# Tuning an antibody against the UPF0102 protein FHS79_001107

The target was FHS79_001107, a UPF0102 family protein from Alphaproteobacteria.

Target sequence: MPGRRQRAERRGRWAEAAAALYLQAKGYRILARRVRTRVGEVDIVARHGDTLVFVEVKLRSTLDSGHQALHPAARQRIDAAARVLTPRYLGACTTTRIDAVLIRPWGWPQHLIAAWRETGRWT

The binder was an antibody Fv, with heavy chain (HC) and light chain (LC) variable domains.

Starting design: VH: EVQLVQSGAEVKKPGESLKISCKGSGYDFTETAIAWVRQMPGKGLEWMGMILPVYGYTRYSPSFQGQVTISADKSITTAYLQWSSLKASDTAMYYCARGMETNGSGEQYWGQGTLVTVSS VL: DIVMTQTPLSSPVTLGQPASISCRSSQSLLNDGGDLLLSWLQQRPGQPPRLLIYKASSRASGVPDRFSGSGAGTDFTLKISRVEAEDVGVYYCMQTVQRPFTFGGGTKVEIK

Modelled complex:
């Protein structure tokens, strides 16, 4: 039987699949999921128009922690991974962006465009 | 308002070095690719290459690979096009541009151009 | 590299009459999302290029509706329904399906 770590991993995969579906409904094209690099992992790599988007997915059910999704250390990890991944996924895109998606088991997903920027917004 | 402001016209001799600039304002310079386009006198447009400043990622057209260097300084929101040794055939108008689109929103902005004249 | 071929090289037009410019690509400009990544640019004398049409048929902001684009696969057309004096200049098609981005050779529109 899966242990506590295995259940947390299954919930994480469910959240990432839900975020991917949500983003697709918003007109994003999913290029990859759960992309690992030596310097970190990105939950979703997507394209929206001419923007390459790196997405961090958070499942809120374990913490009331939308604030923690914006932690500076998480940004540094995602930036390091995005730097490595950009040559592979940029294609003809002209901009990059880092977003967060908060998944709630009993609610509507929340999408923070341009997370970690003061100009970021929820949608 | 988005603006791309380029450095002034240059008159050079063959063999001299040159670095021209394109300063972007009114948008997120660091996360937006900027391209350089050449237009030789009386000729059409040529995409030279691009830089994504946030990651220092460059891509060159094969025709320009090894002929020029594209760089950026994020702290002053400025992109550069640089030659180590100019040739008479480098005489042209050089534009910087952002938003050269693939799936885009129809937003595209160009600098005013920098005329480079290389003659003996 | 995708080769872009424009015709005609020059299009002298009487004021108020239509103009039509053709562009042919050496490969399909259709991307994975079903968009045709063909743009039309206008360069008025002494000015930088300006985007007119993107995705083959979409007008950029502020572009008059007398400009229209159409096409499929490898064959594209820019039409100006009624040429005005301000439309004088050189028109370029450009593909953005793959880098390097490439342009047609240009079509000069002028008033005769």
């Amino acid at each position: 039987m899966p242990g506590r770590r295995q259940r947390a991993e299954r919930r994480g995969r469910w959240a990432e699949a839900a975020a991917a579906l949500y983003l697709q409904a918003k007109g994003y094209r999913i290029l990859a999921r759960r992309v690992r690099t030596r310097v970190g992992e990105v939950d979703i790599v997507a394209r929206h128009g001419d923007t390459l988007v790196f997405v961090e997915v958070k499942l809120r059910s374990t913490l009331d922690s939308g604030h923690q999704a914006l932690h500076p250390a998480a940004r540094q990890r995602i930036d390091a991974a995005a730097r490595v991944l950009t040559p592979r996924y940029l294609g003809a895109c002209t901009t990059t962006r880092i977003d967060a998606v908060l998944i709630r088991p009993w609610g509507w997903p929340q999408h923070l465009i341009a997370a970690w920027r003061e100009t970021g917004r929820w949608t | 308002e988005v603006q791309l402001v380029q450095s002034g016209a240059e008159v050079k001799k063959p063999g001299e070095s040159l670095k021209i600039s394109c300063k972007g304002s009114g948008y997120d310079f660091t996360e937006t690719a900027i391209a350089w386009v050449r237009q030789m006198p009386g000729k059409g447009l040529e995409w030279m290459g691009m830089i994504l400043p946030v990651y220092g990622y460059t891509r060159y057209s094969p025709s320009f690979q090894g002929q020029v260097t594209i760089s950026a300084d994020k702290s002053i929101t400025t992109a550069y096009l640089q030659w180590s040794s100019l040739k008479a055939s480098d005489t042209a108008m050089y534009y910087c541009a952002r938003g050269m689109e693939t799936n885009g929103s129809g937003e595209q902005y160009w600098g005013q151009g920098t005329l480079v004249t290389v003659s003996s | 590299d995708i080769v872009m071929t424009q015709t005609p090289l020059s299009s002298p037009v009487t004021l108020g009459q239509p103009a039509s410019i053709s562009c042919r690509s050496s490969q399909s400009l259709l991307n994975d999302g079903g968009d045709l990544l063909l743009s039309w640019l206008q360069q008025r004398p002494g000015q930088p290029p300006r985007l007119l049409i993107y995705k083959a048929s979409s007008r950029a902001s502020g572009v008059p509706d007398r400009f229209s684009g159409s096409g499929a696969g490898t064959d594209f057309t820019l039409k100006i329904s009624r040429v005005e004096a301000e439309d004088v200049g050189v028109y370029y098609c450009m593909q953005t399906v793959q880098r390097p981005f490439t342009f047609g050779g240009g079509t000069k529109v002028e008033i005769k």

The site on the target spanned a helical stretch from R75 to L90, a loop from G91 to T94 and a strand from T95 to I98, along with R29, R47 to D50, and R117. Numbering is sequential along each chain. All structures and binding effects described here were computed, and none was measured.

## 1. HC position 32

Replacing T with Y at position 32 of the HC made the modelled interaction much weaker. The threonine had rested against target T95, and the mutant could not be placed reliably. Its neighbours, HC E31 and A33, paired backbone to backbone with target T96 and T94, which may have left little room for a ring.

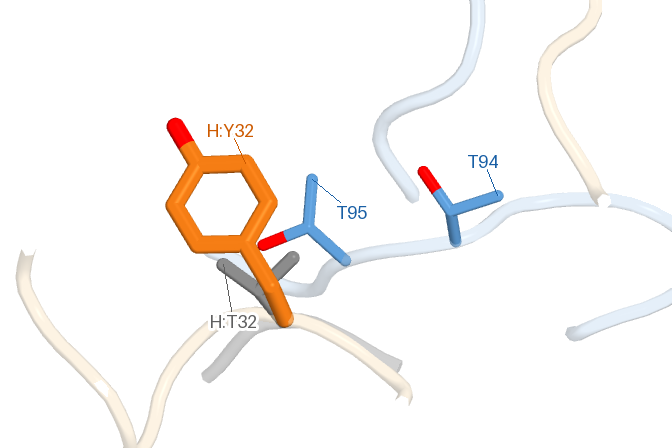
HC T to Y at position 32, with the old side chain gray, the new one orange, and target T94 and T95 blue. Dashes in these pictures mark polar contacts in a single prediction; the discussion ignores those that don't recur across predictions.

## 2. HC position 54

The HC replacement V to Q at position 54 was strongly disfavored by the calculation. Valine had only grazed target R83 and T96, yet glutamine left no dependable binding arrangement. Such faint contacts did not explain so large a loss.

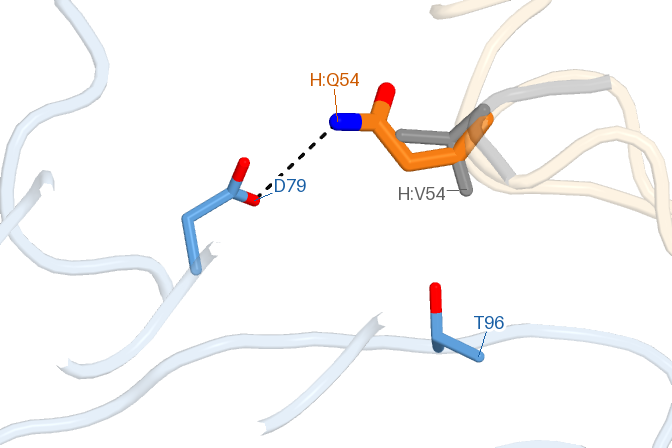
HC V to Q at position 54, with target D79 and T96.

## 3. HC positions 55 and 104, LC position 99

This mutant combined HC Y to Q at position 55, HC G to K at position 104 and LC R to I at position 99, and was predicted to bind far worse. Its placement became uncertain. HC Y55 had lain against target A82, R83 and T86, while HC G104 had brushed target D50. LC R99 had hydrogen-bonded to the backbone of target G91 and C93, which an isoleucine side chain cannot do. No single replacement could be blamed.

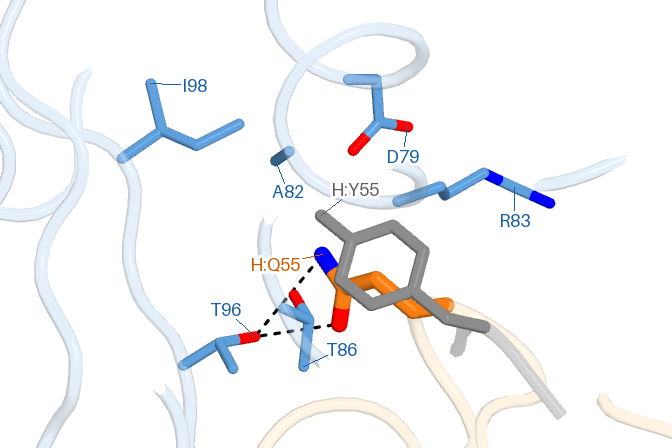
HC Y to Q at position 55, with target A82, R83, T86 and nearby residues.

## 4. HC position 32

Changing T to E at position 32 of the HC was expected to hurt badly. Threonine's contact with target T95 gave way to an ill-defined complex. A longer, charged side chain may have been hard to accommodate beside the paired backbones.

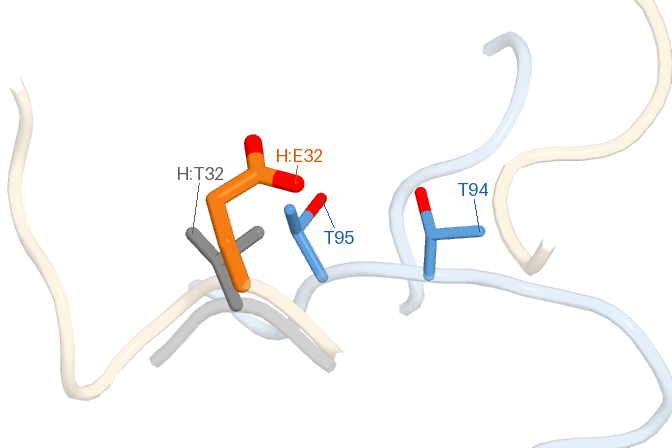
HC T to E at position 32, overlaid on the earlier design's pose, with target T94 and T95.

## 5. HC position 54

With V to Y at position 54 of the HC, the modelled interaction got much weaker. No trustworthy arrangement emerged. Tyrosine and glutamine are both larger than valine, so the space near target R83 and T96 may have been limited, or valine may have supported the shape of its own loop.

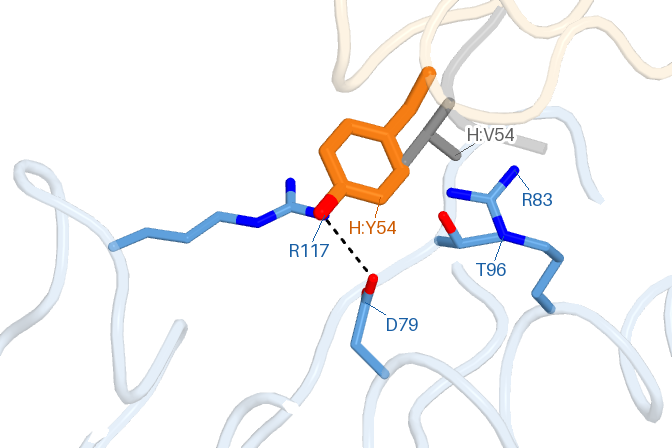
HC V to Y at position 54, with target D79, R83, T96 and R117.

## 6. HC position 32

The calculation strongly disfavored T to D at position 32 of the HC. Again the binder had no settled position. Aspartate is close to threonine in size, suggesting that the spot beside target T95 tolerated negative charge as poorly as bulk.

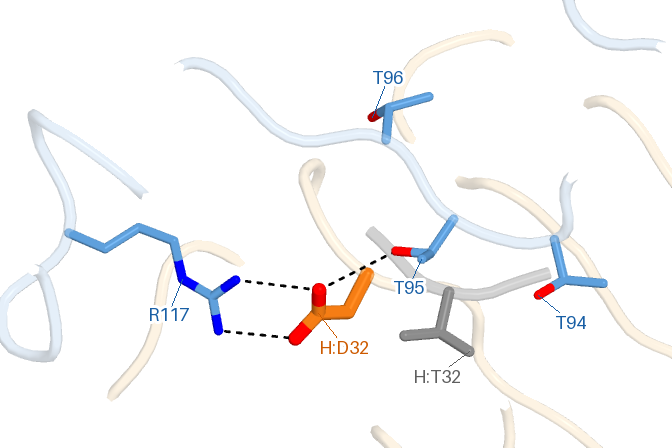
HC T to D at position 32, with target T94, T95, T96 and R117.

## 7. LC position 33

The mutant with G to D at position 33 of the LC was predicted to bind better and became the best design so far. Glycine had scarcely reached target R29, whereas aspartate formed salt bridges with target R29 and R47. Matching an acid to this basic patch probably explained the gain. Elsewhere, HC E31 settled against target T96, and LC R99 lost its packing against target A92.

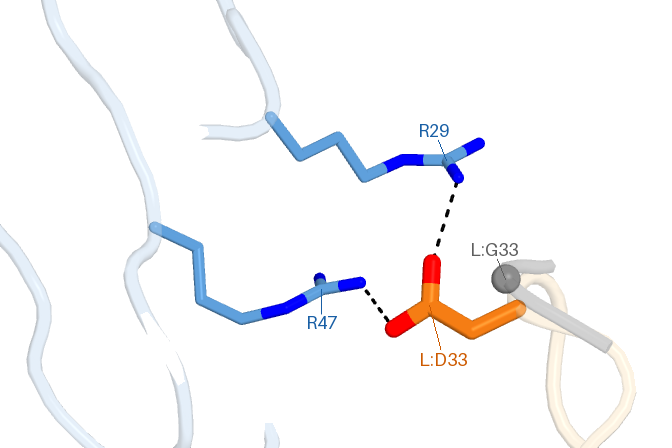
LC G to D at position 33, with target R29 and R47.

## 8. HC position 55

Replacing Y with F at position 55 of the HC was expected to hurt greatly. Tyrosine had contacted target A82, R83, T86 and T96, with its backbone hydrogen-bonded to R83, but phenylalanine gave no reliable complex. Only the hydroxyl had been removed, so a polar tip seemed to matter, although the contacts did not show why.

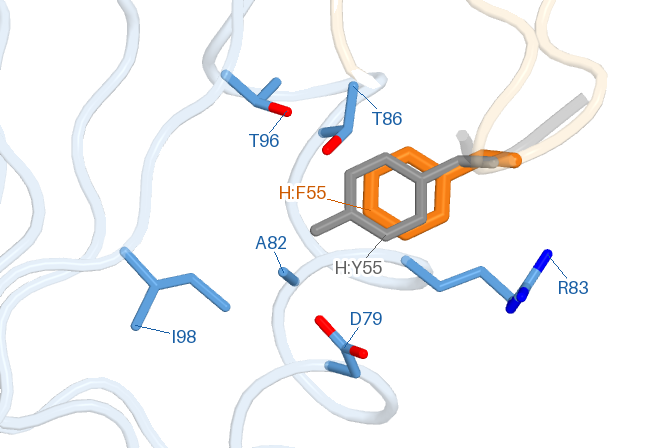
HC Y to F at position 55, with target A82, R83, T86, T96 and nearby residues.

## 9. HC position 32

HC T to Y at position 32, now in the presence of LC D33, was again strongly disfavored by the calculation. Threonine had only skimmed target T94 and T95 in this design, yet tyrosine still left the docking unresolved. A lightly touching residue does not necessarily have room to grow.

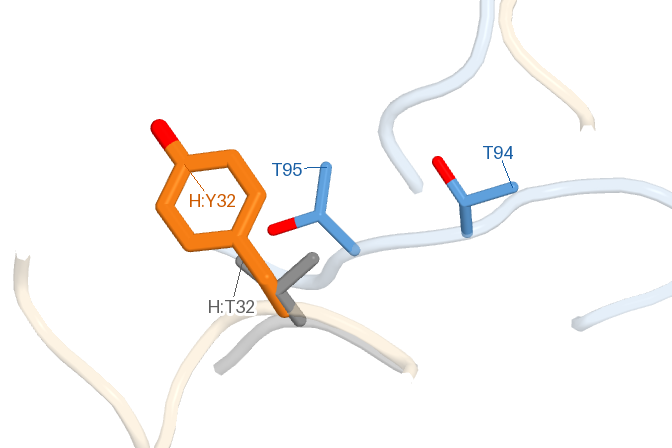
HC T to Y at position 32, with target T94 and T95.

## 10. HC position 101

Changing E to R at position 101 of the HC made the modelled interaction much stronger, and the replacement was carried forward. Glutamate had lain against target A92 and T94. Arginine kept the A92 contact, hydrogen-bonded to T94 through its own backbone and formed a salt bridge with target D50. That pairing apparently outweighed the nearby positive charge of target R47. HC Y57 also gained contact with target T86, and LC R99 regained target A92.

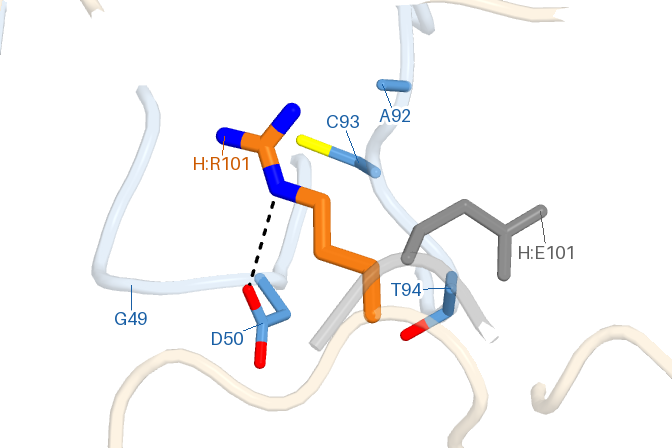
HC E to R at position 101, with target G49, D50, A92, C93 and T94.

## 11. HC position 104

The HC replacement G to F at position 104 left predicted binding about the same and was not kept. Where glycine had brushed target D50, the ring lay against target H48 and G49, and LC F101 gained contact with target T94. However, HC T32 no longer packed against target T95, and HC N103 lost its backbone hydrogen bond to target D50. Gains and losses may have cancelled.

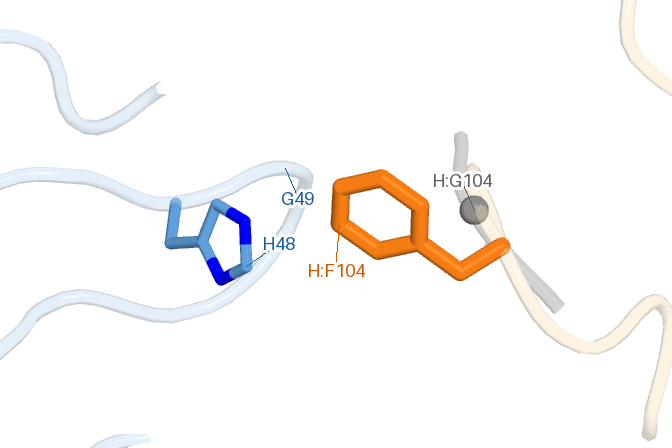
HC G to F at position 104, with target H48 and G49.

## 12. HC positions 28, 55 and 103

An HC mutant with D to Y at position 28, Y to E at position 55 and N to Y at position 103 was predicted to bind worse than the best design so far. HC Y28 still touched target R117 but lacked the salt bridge. HC E55 kept contact with target R83 and T86 and hydrogen-bonded to T96, but gave up D79 and A82. HC Y103 lay against target G49 and D50 without the earlier backbone hydrogen bond. Packing by HC E31, T32 and Y57 also thinned, and the individual effects could not be separated.

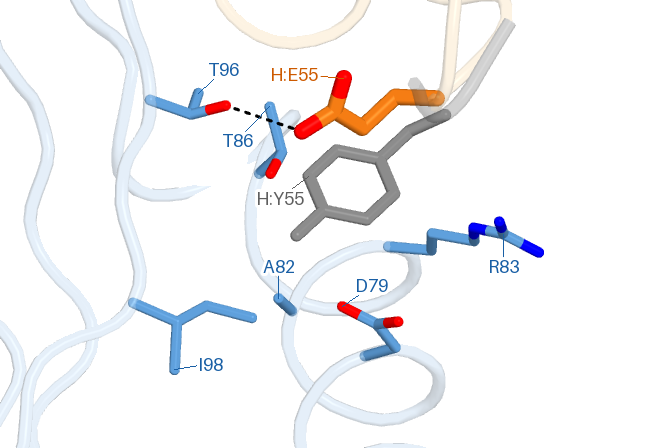
HC Y to E at position 55, with target D79, A82, R83, T86, T96 and I98.

## 13. HC positions 55, 101 and 103

Together, the HC replacements Y to D at position 55, R to N at position 101 and N to R at position 103 were expected to hurt severely. No convincing complex remained. The mutant lacked both the ring that had covered the target helix and the arginine that had paired with target D50, and it put a long, charged side chain where asparagine had met target G49. Any of these could have contributed.

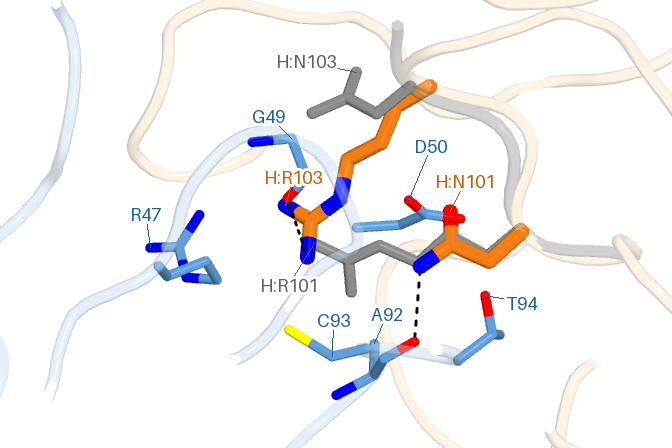
HC R to N at position 101 and N to R at position 103, with target R47, G49, D50 and A92 to T94.

## 14. HC position 104, LC positions 36 and 99

The calculation favored the combination of HC G to F at position 104, LC L to N at position 36 and LC R to K at position 99, making it the best design so far. HC F104 again met target H48 and G49, with the same losses at HC T32 and N103. Like arginine, LC K99 touched target A92 and hydrogen-bonded to the backbone of G91 and C93. LC F101 shifted from target A92 to T94, and neither residue at LC position 36 made steady contact. HC F104 alone had been neutral, so the LC replacements probably contributed, though the contacts did not reveal how.

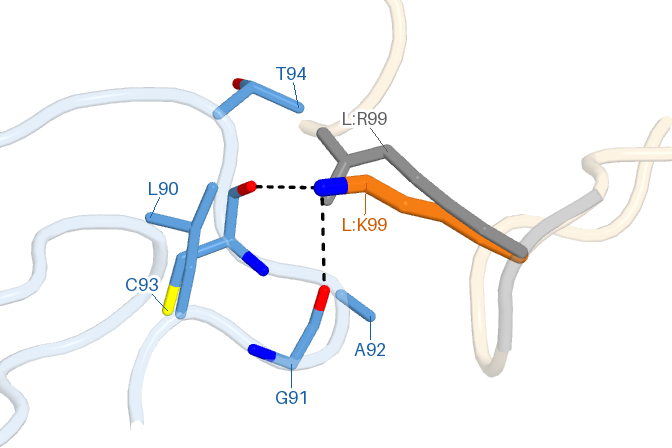
LC R to K at position 99, with target L90 to T94.

## 15. HC position 52

With L to T at position 52 of the HC, the mutant was predicted to bind far worse. Leucine had nestled against target L90 and T96, while the shorter threonine hardly reached L90. HC E31 also lost its backbone pairing and packing with target T96 and its salt bridge with target R117, suggesting that leucine helped seat the surrounding interface.

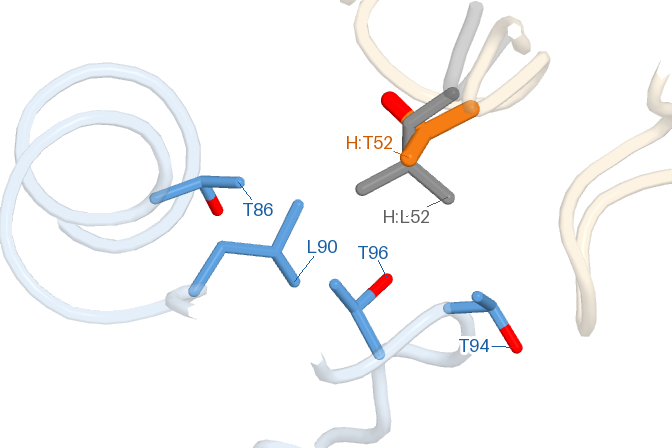
HC L to T at position 52, with target T86, L90, T94 and T96.

## 16. HC position 52

HC L to H at position 52 made the modelled interaction much weaker. Histidine touched target T96 and hydrogen-bonded to its backbone and side chain, but lost target L90. Packing of HC E31 against target T96 and of HC Y57 against target T86 also disappeared. New hydrogen bonds apparently could not make up for a good hydrophobic fit.

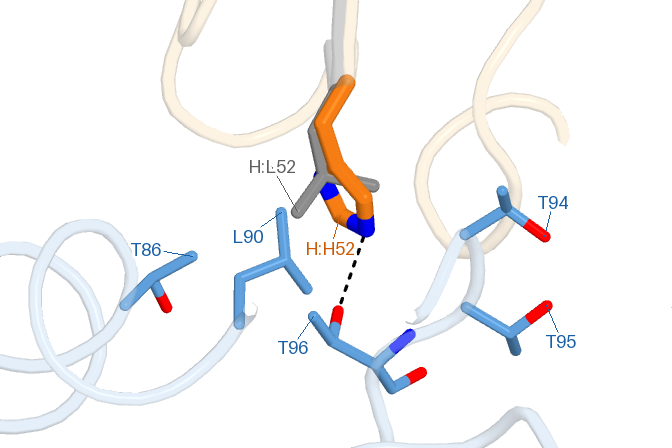
HC L to H at position 52, with target T86, L90 and T94 to T96.

## 17. HC position 28

Replacing D with Q at position 28 of the HC was expected to make little difference, and aspartate was retained. Glutamine stayed against target R117 without the salt bridge. That bridge seemed dispensable, perhaps because HC E31 also paired with R117.

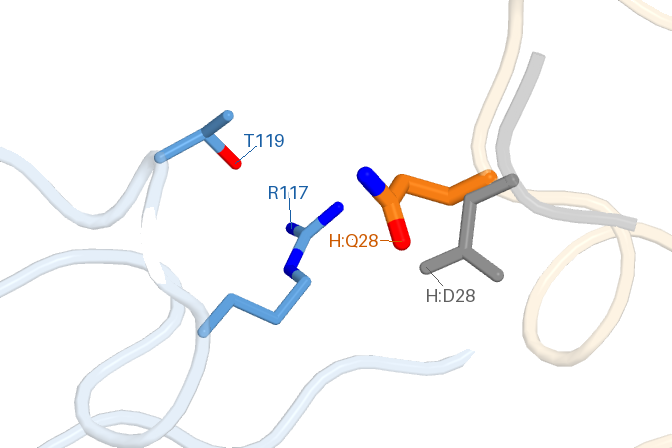
HC D to Q at position 28, with target R117 and T119.

## The resulting design

The best design overall was mutant 14: VH: EVQLVQSGAEVKKPGESLKISCKGSGYDFTETAIAWVRQMPGKGLEWMGMILPVYGYTRYSPSFQGQVTISADKSITTAYLQWSSLKASDTAMYYCARGMRTNFSGEQYWGQGTLVTVSS VL: DIVMTQTPLSSPVTLGQPASISCRSSQSLLNDDGDNLLSWLQQRPGQPPRLLIYKASSRASGVPDRFSGSGAGTDFTLKISRVEAEDVGVYYCMQTVQKPFTFGGGTKVEIK

It carried HC E to R at position 101 and G to F at position 104, with LC G to D at position 33, L to N at position 36 and R to K at position 99. It was predicted to bind far better than the start, and its interface was modelled with confidence.

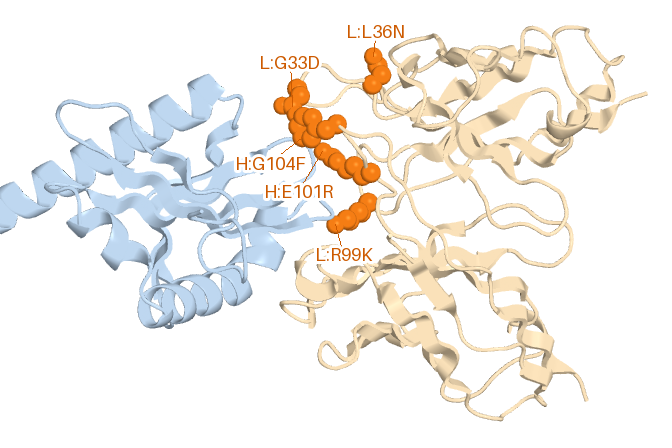
The whole final complex, with the target pale blue, the binder pale orange, and side chains that differ from the start as orange spheres.

## What this target wants from a binder

The predictions favored matching local charge: arginine at HC 101 for target D50, and aspartate at LC 33, beside LC D32, for target R29 and R47. Lysine or arginine at LC 99 supplied hydrogen bonds to the backbone of target G91 and C93.

The favored designs also kept the backbones of HC E31 and A33 paired with target T96 and T94, a hydrophobic leucine at HC 52 against target L90, and tyrosines at HC 55 and 57 along the helix. HC 28 and 104 were more forgiving, accepting glutamine and phenylalanine respectively.

The calculations argued against bulk or negative charge at HC 32, larger residues at HC 54, polar substitutes at HC 52, and even the loss of the hydroxyl from HC Y55.